# Nanobody contacts on a CENP-V/GFA domain from Ferrimonas marina

The nanobody covers a surface of the CENP-V/GFA domain-containing protein of Ferrimonas marina where strands bearing aromatic and arginine side chains meet loops rich in aspartate and tryptophan. All structures and outcomes here are computed, and none comes from an experiment.

Target sequence: MLISCHCGRVRVRFPHWPKRLTHCNCSICRRYASLWGYFTYSSLEIDGQEHLQTYVWGDRQIAFCHCRHCGCVTHYRPEPDCPDGRAAVNFQMAESAQVADIPVRRFDGADSWRYLD

Starting nanobody: QVQLQESGGGLVQAGGSLRLSCAASGNIYSINDVGWYRQAPGKEREFVAAIPHGGILIYADSVKGRFTISRDNAKNTVYLQMNSLKPEDTAVYYCASPLLDYWGQGTQVTVSS

Predicted complex (target, then binder):
Amino acid sequence: MLISCHCGRVRVRFPHWPKRLTHCNCSICRRYASLWGYFTYSSLEIDGQEHLQTYVWGDRQIAFCHCRHCGCVTHYRPEPDCPDGRAAVNFQMAESAQVADIPVRRFDGADSWRYLD
Amino acid sequence: QVQLQESGGGLVQAGGSLRLSCAASGNIYSINDVGWYRQAPGKEREFVAAIPHGGILIYADSVKGRFTISRDNAKNTVYLQMNSLKPEDTAVYYCASPLLDYWGQGTQVTVSS
Repeated sequence: MLISCHCGRVRVRFPHWPKRLTHCNCSICRRYASLWGYFTYSSLEIDGQEHLQTYVWGDRQIAFCHCRHCGCVTHYRPEPDCPDGRAAVNFQMAESAQVADIPVRRFDGADSWRYLD
Repeated sequence: QVQLQESGGGLVQAGGSLRLSCAASGNIYSINDVGWYRQAPGKEREFVAAIPHGGILIYADSVKGRFTISRDNAKNTVYLQMNSLKPEDTAVYYCASPLLDYWGQGTQVTVSS
């Protein structure tokens, strides 16, 4: 399965469509307007990594990645590199038809740290 | 299979302290997004504290200033330091990664007056 940033330079390949997508309201996620699907980082194949720029903040254990050309937030990954660690792919990159049947769950990352639905 | 195992529960007098530990094993590779929850008898499970991705510590209002969450990445362990304990803190305490739907079995904390 393959999705890309808007300009096509960064391409993310994953093994299966997620069973659910997560909309998180924490400070960073609400600014990105991101829609996360979770994977083991080693299960992802990412082309165009030379076009990525990262933002690392807080305890510096997660790197948020975006295409430096079109600005699209594509995924986040463990920092430092941990192939067996958790990654998240931004499914706002998918076409609406590709994700139309996948349930979106709301996660309260800003306050109660639980799914609301 | 990921497993989360709580320890450090027990009986303590009001005003006392306990330190809970949550050790991760199996294929869990990071203690990111591990939080603490508790459930008192006859009540719903409630959020206590978390260290979400990005490192902003989150506490429920009822424990703010009394409880401290921390982690030791080398030991793959998350801690909950509970100070100034009150009888209303009596509950089974769970550690969990709710984004991945991994939950521990729970450890009992009882605060006597």

Positions run sequentially along each chain and follow no antibody numbering scheme. At the outset, the binder's CDR1 lies against target D84, G85, Q61 and R86, its CDR2 against W57, D59 and I62, and its CDR3 against R20, Y38 and F107. Target W113 meets all three loops and the framework. Each design is made from the best one so far, called the reference, and compared with it.

## The aromatic patch and R86

The first design changes P to K at position 98 and L to R at position 99. The proline rests on target F107 and W113, while the leucine contacts Y38, F107 and Y115 and hydrogen-bonds to R20 through its backbone. Predicted binding is weaker, and the model cannot place the binder reliably. Positive charges probably suit an aromatic patch flanked by arginines poorly, though neither mutation can be blamed individually.

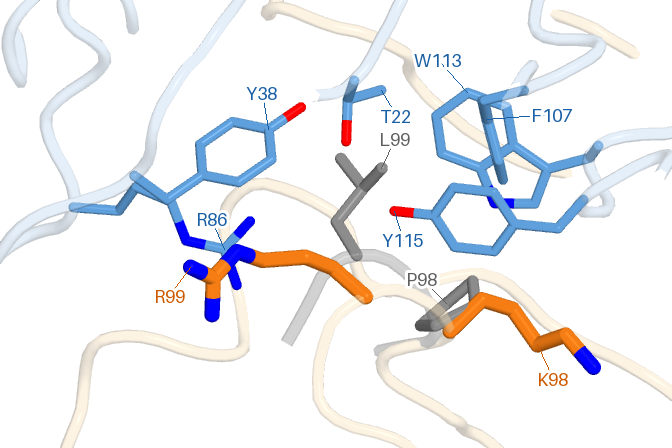
P to K at position 98 and L to R at position 99 near target Y38, F107, W113 and Y115, with old side chains gray, new ones orange and target residues blue. Dashes in these pictures mark polar contacts in a single prediction; the discussion ignores those that don't recur across predictions.

Next, P to T at position 52 accompanies D to E at position 101. The proline lies against target W113, and the aspartate only grazes R20. Computed binding is about the same, so the starting design remains the reference. The threonine keeps the W113 contact and the longer glutamate forms a salt bridge with target R105, while binder L99 loses Y38. These changes may offset one another, or each may matter little.

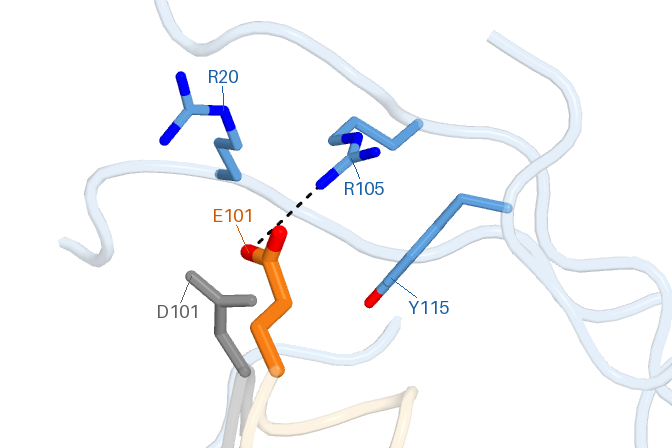
D to E at position 101, with target R20, R105 and Y115.

D to I at position 33 replaces a CDR1 residue that forms a salt bridge with target R86 and touches W113. The design is less likely to bind, by the model, and no dependable binding arrangement emerges. Isoleucine could lie against a tryptophan but cannot pair with an arginine, which suggests that the charge matters here.

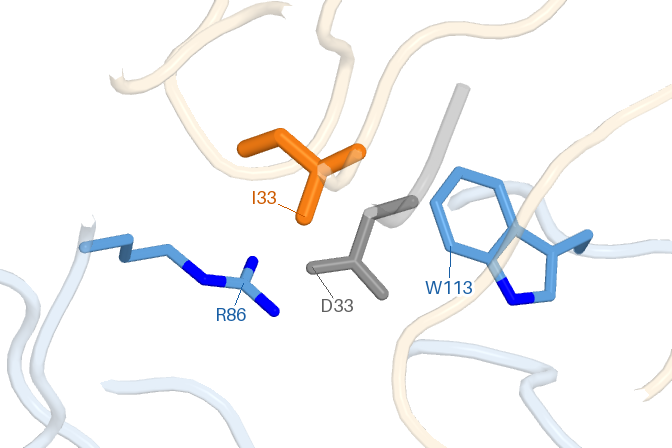
D to I at position 33, with target R86 and W113.

## CDR2 between W113 and D59

P to A at position 52 alters, on its own, the CDR2 residue beside target W113. Predicted binding is much stronger, and this design becomes the reference. Alanine still touches W113, and neighboring binder H53 gains contacts with target W57 and Y76, although binder L99 loses its backbone bond to R20. The smaller side chain probably lets the loop settle more closely against the target.

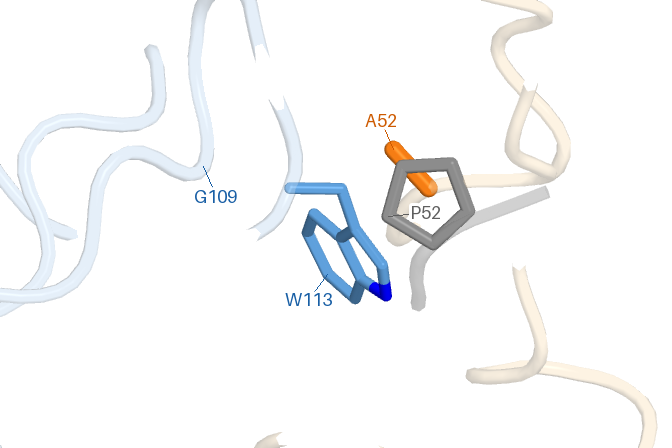
P to A at position 52, with target G109 and W113.

I to R at position 56 changes a residue that has no consistent target contact in this reference. Computed binding goes up, and the mutation is carried forward. The arginine hydrogen-bonds to the backbone of target A110. Binder L99 regains its bond to R20 and trades a backbone bond to Y115 for packing against it, while H53 loses Y76. A long, positive side chain plausibly suits this edge, which offers polar backbone groups and the acidic target D111.

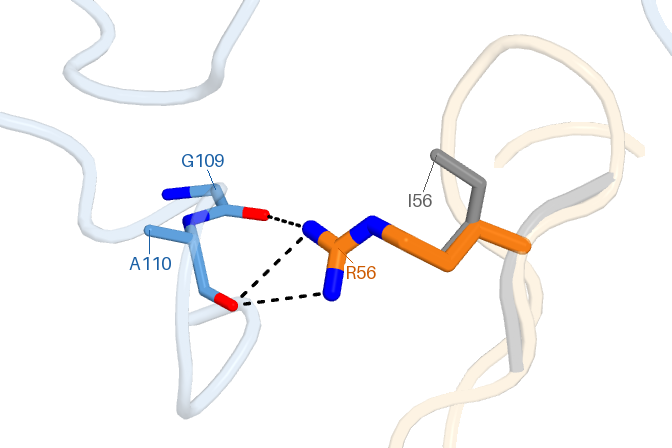
I to R at position 56, with target G109 and A110.

One residue earlier, G to T at position 55 replaces a glycine whose backbone hydrogen-bonds to target D59. The design is predicted to bind far more weakly. Threonine also touches and bonds to D59, but the binder shifts, losing the backbone bonds from its G54 to D59 and its D33 to W113, along with the contact of its H53 with W57. New contacts of binder L99 with R86 and W113 do not compensate. The turn likely needs a backbone shape that glycine adopts easily and threonine does not.

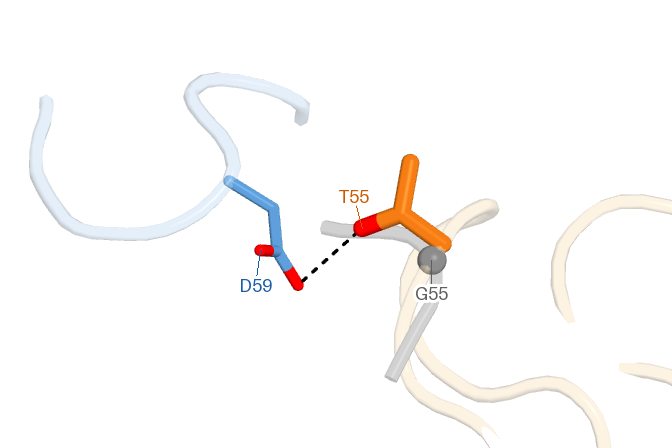
G to T at position 55 beside target D59, with the old binder laid onto the new pose.

A to T at position 52 revisits the alanine against target W113. Computed binding falls sharply. Threonine keeps that contact, but hydrogen bonds disappear between binder D33 and target W113, binder G55 and target D59, and binder N73 and target Q61. Proline, threonine and alanine all touch the tryptophan, so the difference probably lies in how their bulk positions the surrounding loop, with the smallest fitting best.

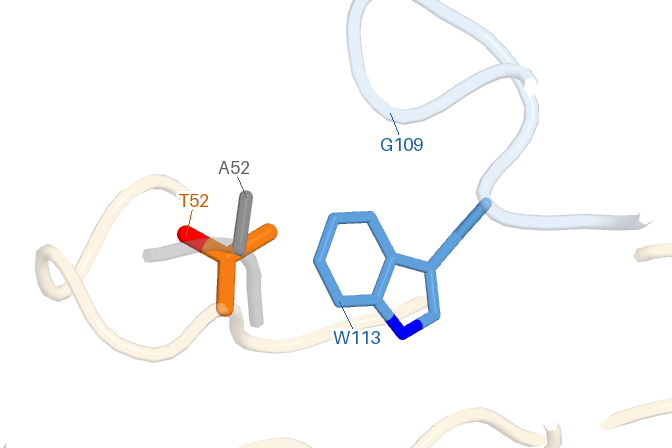
A to T at position 52, with target G109 and W113.

## CDR1 near Q61 and D84, and CDR3 near Y38

N to D at position 32 puts a charge on a residue that only brushes target Q61. The mutation is predicted to be tolerated, with no clear gain, and is not kept. The aspartate forms a salt bridge with target R86. Binder D33 already pairs with that arginine, so another acid may have little to add.

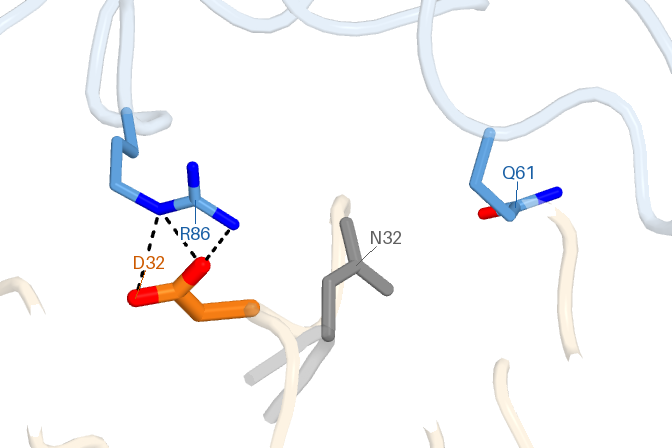
N to D at position 32, with target Q61 and R86.

N to L at position 27 replaces an asparagine that touches target D84 and hydrogen-bonds to its backbone. Predicted binding is essentially unchanged, and the reference stands. Leucine keeps the contact without the bond, suggesting that this bond contributes little, perhaps because water can serve as well.

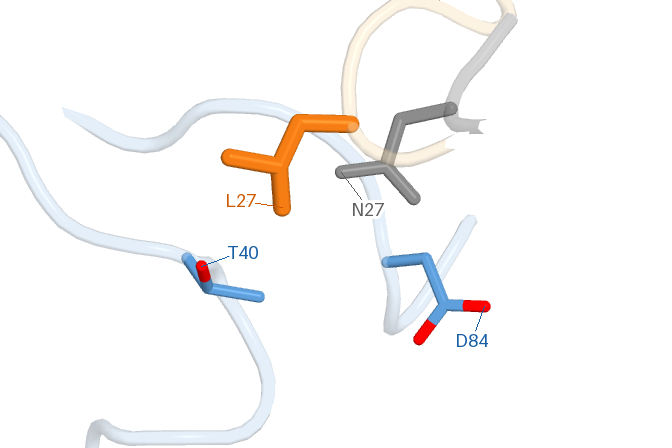
N to L at position 27, with target T40 and D84.

The next design combines I to V at position 28 with L to P at position 99. The isoleucine has no lasting target contact; the leucine lies against target Y38, F107 and Y115 and bonds to R20 through its backbone. The pair is predicted to be advantageous, and both mutations enter the reference. Valine touches target D84, while proline keeps only Y38. Binder N32 gains target I62 and binder H53 gains F64 and Y76, although H53 leaves W113 and the bonds from binder D33 to W113 and N73 to Q61 are lost. A stiffer CDR3 or a better-seated CDR1 could be responsible, and their shares cannot be separated.

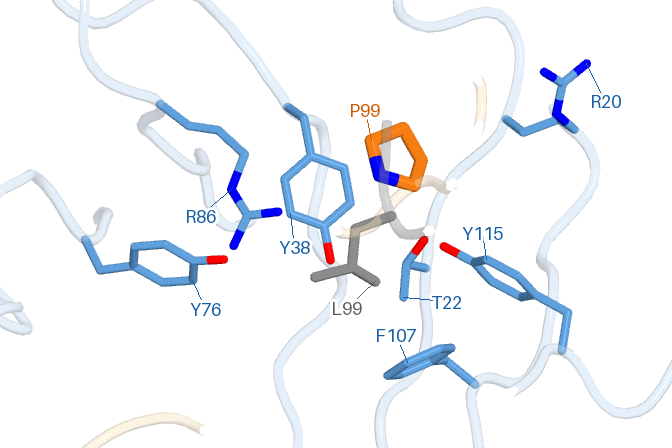
L to P at position 99, with target R20, Y38, F107 and Y115.

## The edge at A110 and the base of CDR3

R to K at position 56 exchanges the arginine bonded to the backbone of target A110 for another basic residue. Computed binding holds roughly level, and arginine stays. Lysine makes no persistent target contact, so the A110 bond appears dispensable. The advantage over isoleucine may come from positive charge near target D111, or simply from a more polar side chain.

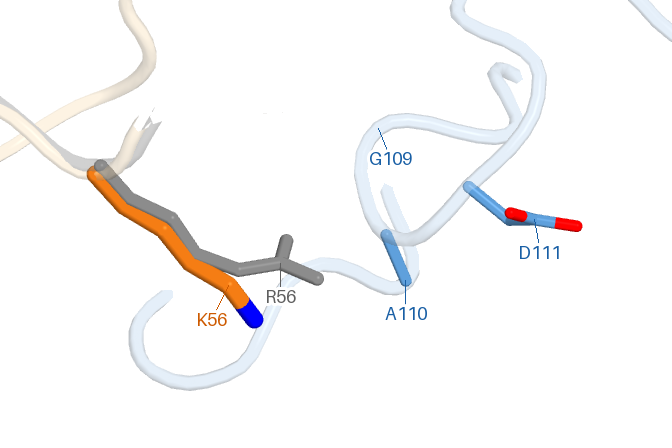
R to K at position 56, with target G109, A110 and D111.

P to L at position 98 is then paired with D to E at position 101. In this reference the proline contacts target Y38, F107 and W113 and bonds to R86 through its backbone, and the aspartate forms a salt bridge with R20. Predicted binding is much weaker. Glutamate preserves the bridge, and leucine keeps everything but Y38. Binder Y37 and I58 gain packing with W113 and binder R56 bonds to the backbone of target G109, but binder D33 loses its packing with W113 and N32 loses I62. The aromatic patch may fit less well, though this design alone cannot assign the cause.

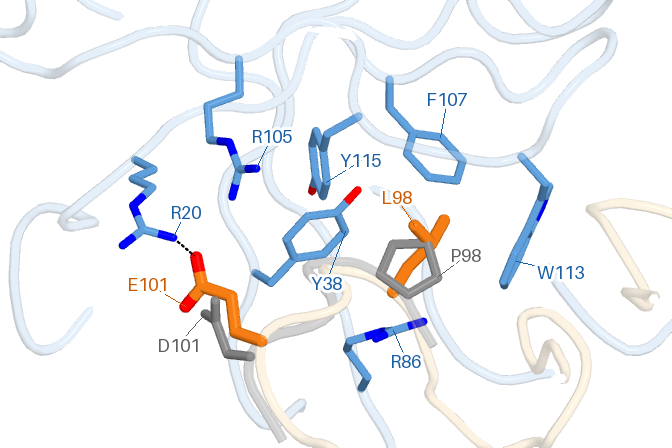
P to L at position 98 and D to E at position 101, with target R20, Y38, F107 and W113.

S to A at position 97 removes a hydroxyl from a residue in marginal contact with target R86. By the model, the design is about as likely to bind as the reference, which is retained. Alanine makes the same faint contact, so the hydroxyl seems to contribute little.

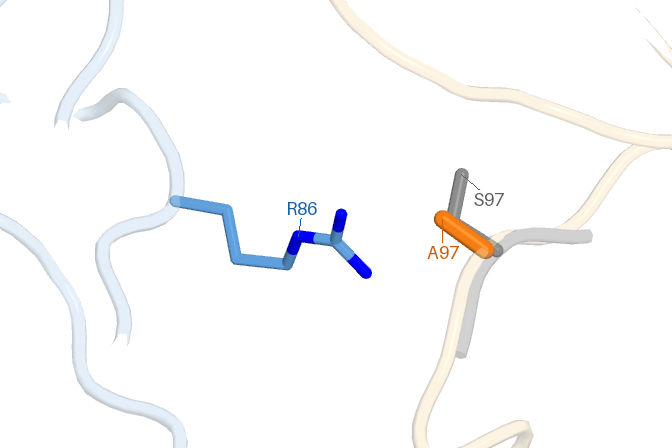
S to A at position 97, with target R86.

## CDR1 facing I62 and W113

N to F at position 32 enlarges a residue that now lies against target Q61 and I62. Computed binding hardly moves, and the mutation is not adopted. The ring keeps both contacts and reaches target Y76, P78 and R86, while binder I58 picks up D111. The contacts do not explain why this extra packing brings no predicted gain.

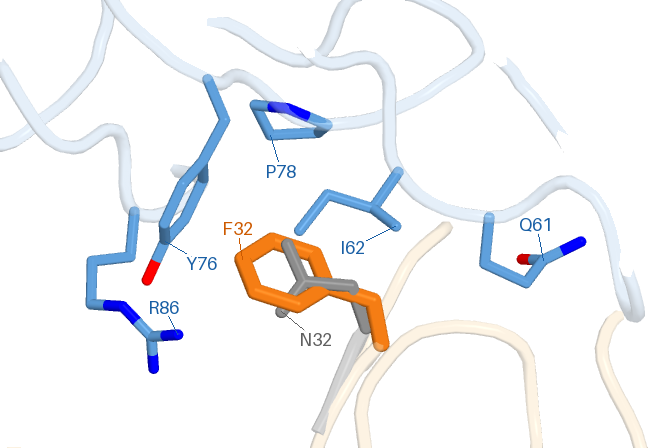
N to F at position 32, with target Q61, I62, Y76, P78 and R86.

G to I at position 35 adds a side chain where the binder only skims target W113. The mutation is predicted to be severely damaging, and the model finds no convincing placement for the binder. The absence of a side chain probably leaves room for the tryptophan, and isoleucine would crowd that space.

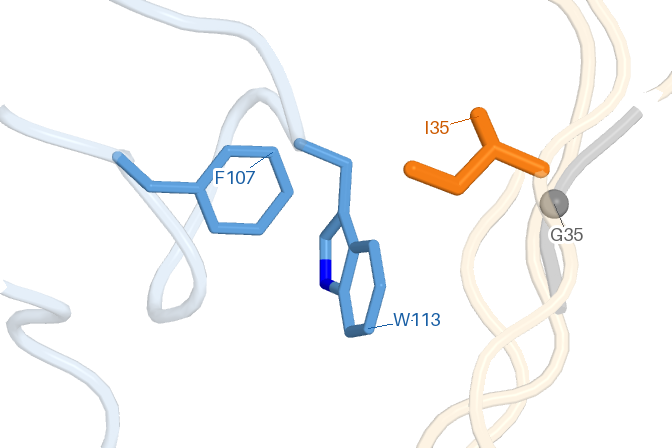
G to I at position 35, with target F107 and W113.

## CDR3 across Y38 and Y115

P to L at position 98 now appears alone, replacing the proline that touches target Y38, F107 and W113 and bonds to R86. Computed binding goes down steeply, so this mutation is enough to account for the earlier loss alongside glutamate. Leucine again misses Y38 while keeping the rest, and gains elsewhere, including binder Y37 and I58 against W113, do not offset it. Proline's compact ring and fixed backbone probably fit this patch in a way that another hydrophobic residue need not.

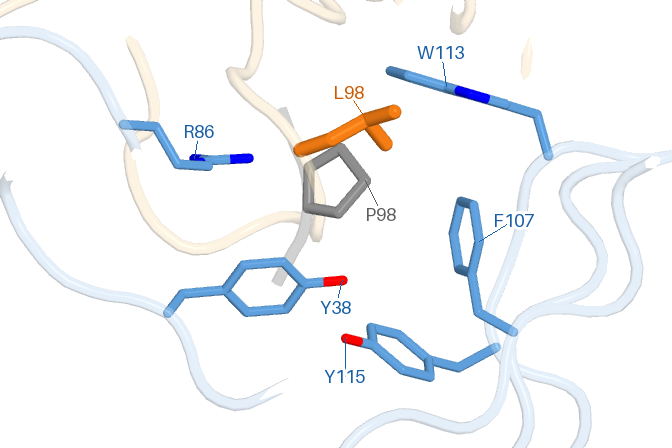
P to L at position 98, with target Y38, R86, F107 and W113.

R to Y at position 56 is combined with P to L at position 99. The arginine bonds to the backbone of target A110, and the proline rests on Y38. This design is predicted to bind much more weakly. Tyrosine only grazes target W57, while the restored leucine recovers R20, F107 and Y115. Binder L100 moves from Y115 to Y38 and R86, and the backbone bonds from binder G55 to D59 and P98 to R86 disappear. The lost charge, a looser CDR3 or both may be at fault.

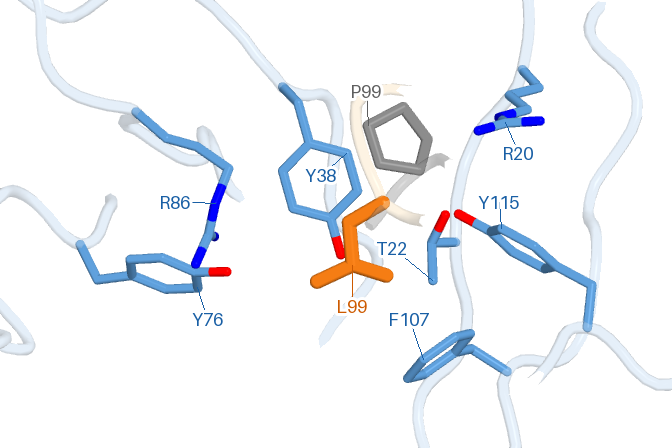
P to L at position 99, with target R20, Y38, F107 and Y115.

L to Y at position 100 replaces the leucine lying against target Y115. The design is far less likely to bind, by the model. Tyrosine contacts target Y38 and R86 instead; binder V28 loses D84, and binder Y37 gains packing with W113. The larger ring may be unable to occupy the leucine's place, disturbing the fit as far away as CDR1.

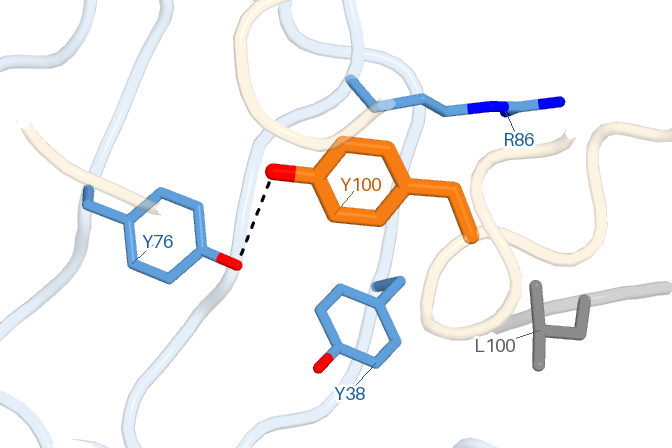
L to Y at position 100 near target Y38, Y76 and R86, with the old binder laid onto the new pose.

## The whole interface

The best design carries I to V at position 28, P to A at position 52, I to R at position 56 and L to P at position 99. Its predicted binding is much stronger than that of the start, and its interface is modelled with confidence.

Final nanobody: QVQLQESGGGLVQAGGSLRLSCAASGNVYSINDVGWYRQAPGKEREFVAAIAHGGRLIYADSVKGRFTISRDNAKNTVYLQMNSLKPEDTAVYYCASPPLDYWGQGTQVTVSS

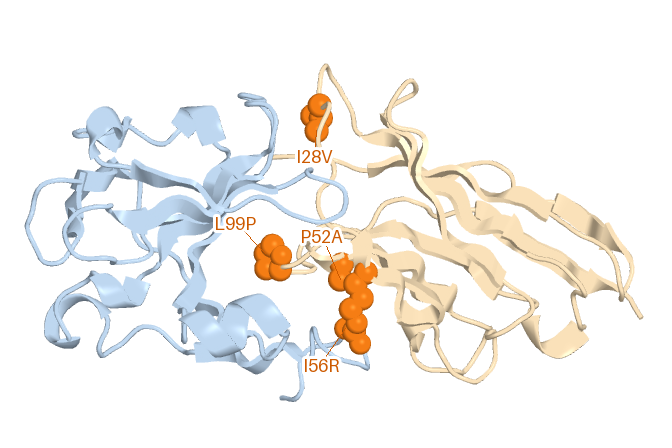
The final complex, with the target pale blue, the binder pale orange and side chains that differ from the start as orange spheres.

The predictions favor a binder that makes room for target W113, surrounding it with binder D33, Y37, F47, A50, A52 and P98. They favor glycine at 35, alanine at 52 and an acid at 33 to meet target R86. In CDR2, they favor glycine at 55, in a turn that bonds to target D59, and arginine or lysine at 56. Binder H53 against target W57, I62, F64 and Y76, and binder R71 paired with D59, also feature in the modelled interface but are not varied.

In CDR3, the predictions favor proline at 98 on the aromatic patch and leucine at 100 against target Y115, with binder D101 pairing with R20. Proline at 99 and valine at 28 are supported as a pair. Positions 27, 32 and 97 accept the substitutions tried without predicted gain.

The changes to avoid, by the model, are added bulk at 35, 52 or 55, loss of the acid at 33, leucine at 98, tyrosine at 100, and positive charges at 98 and 99 together. Extra contacts alone are a poor guide, since this target appears to reward side chains that let the loops sit well.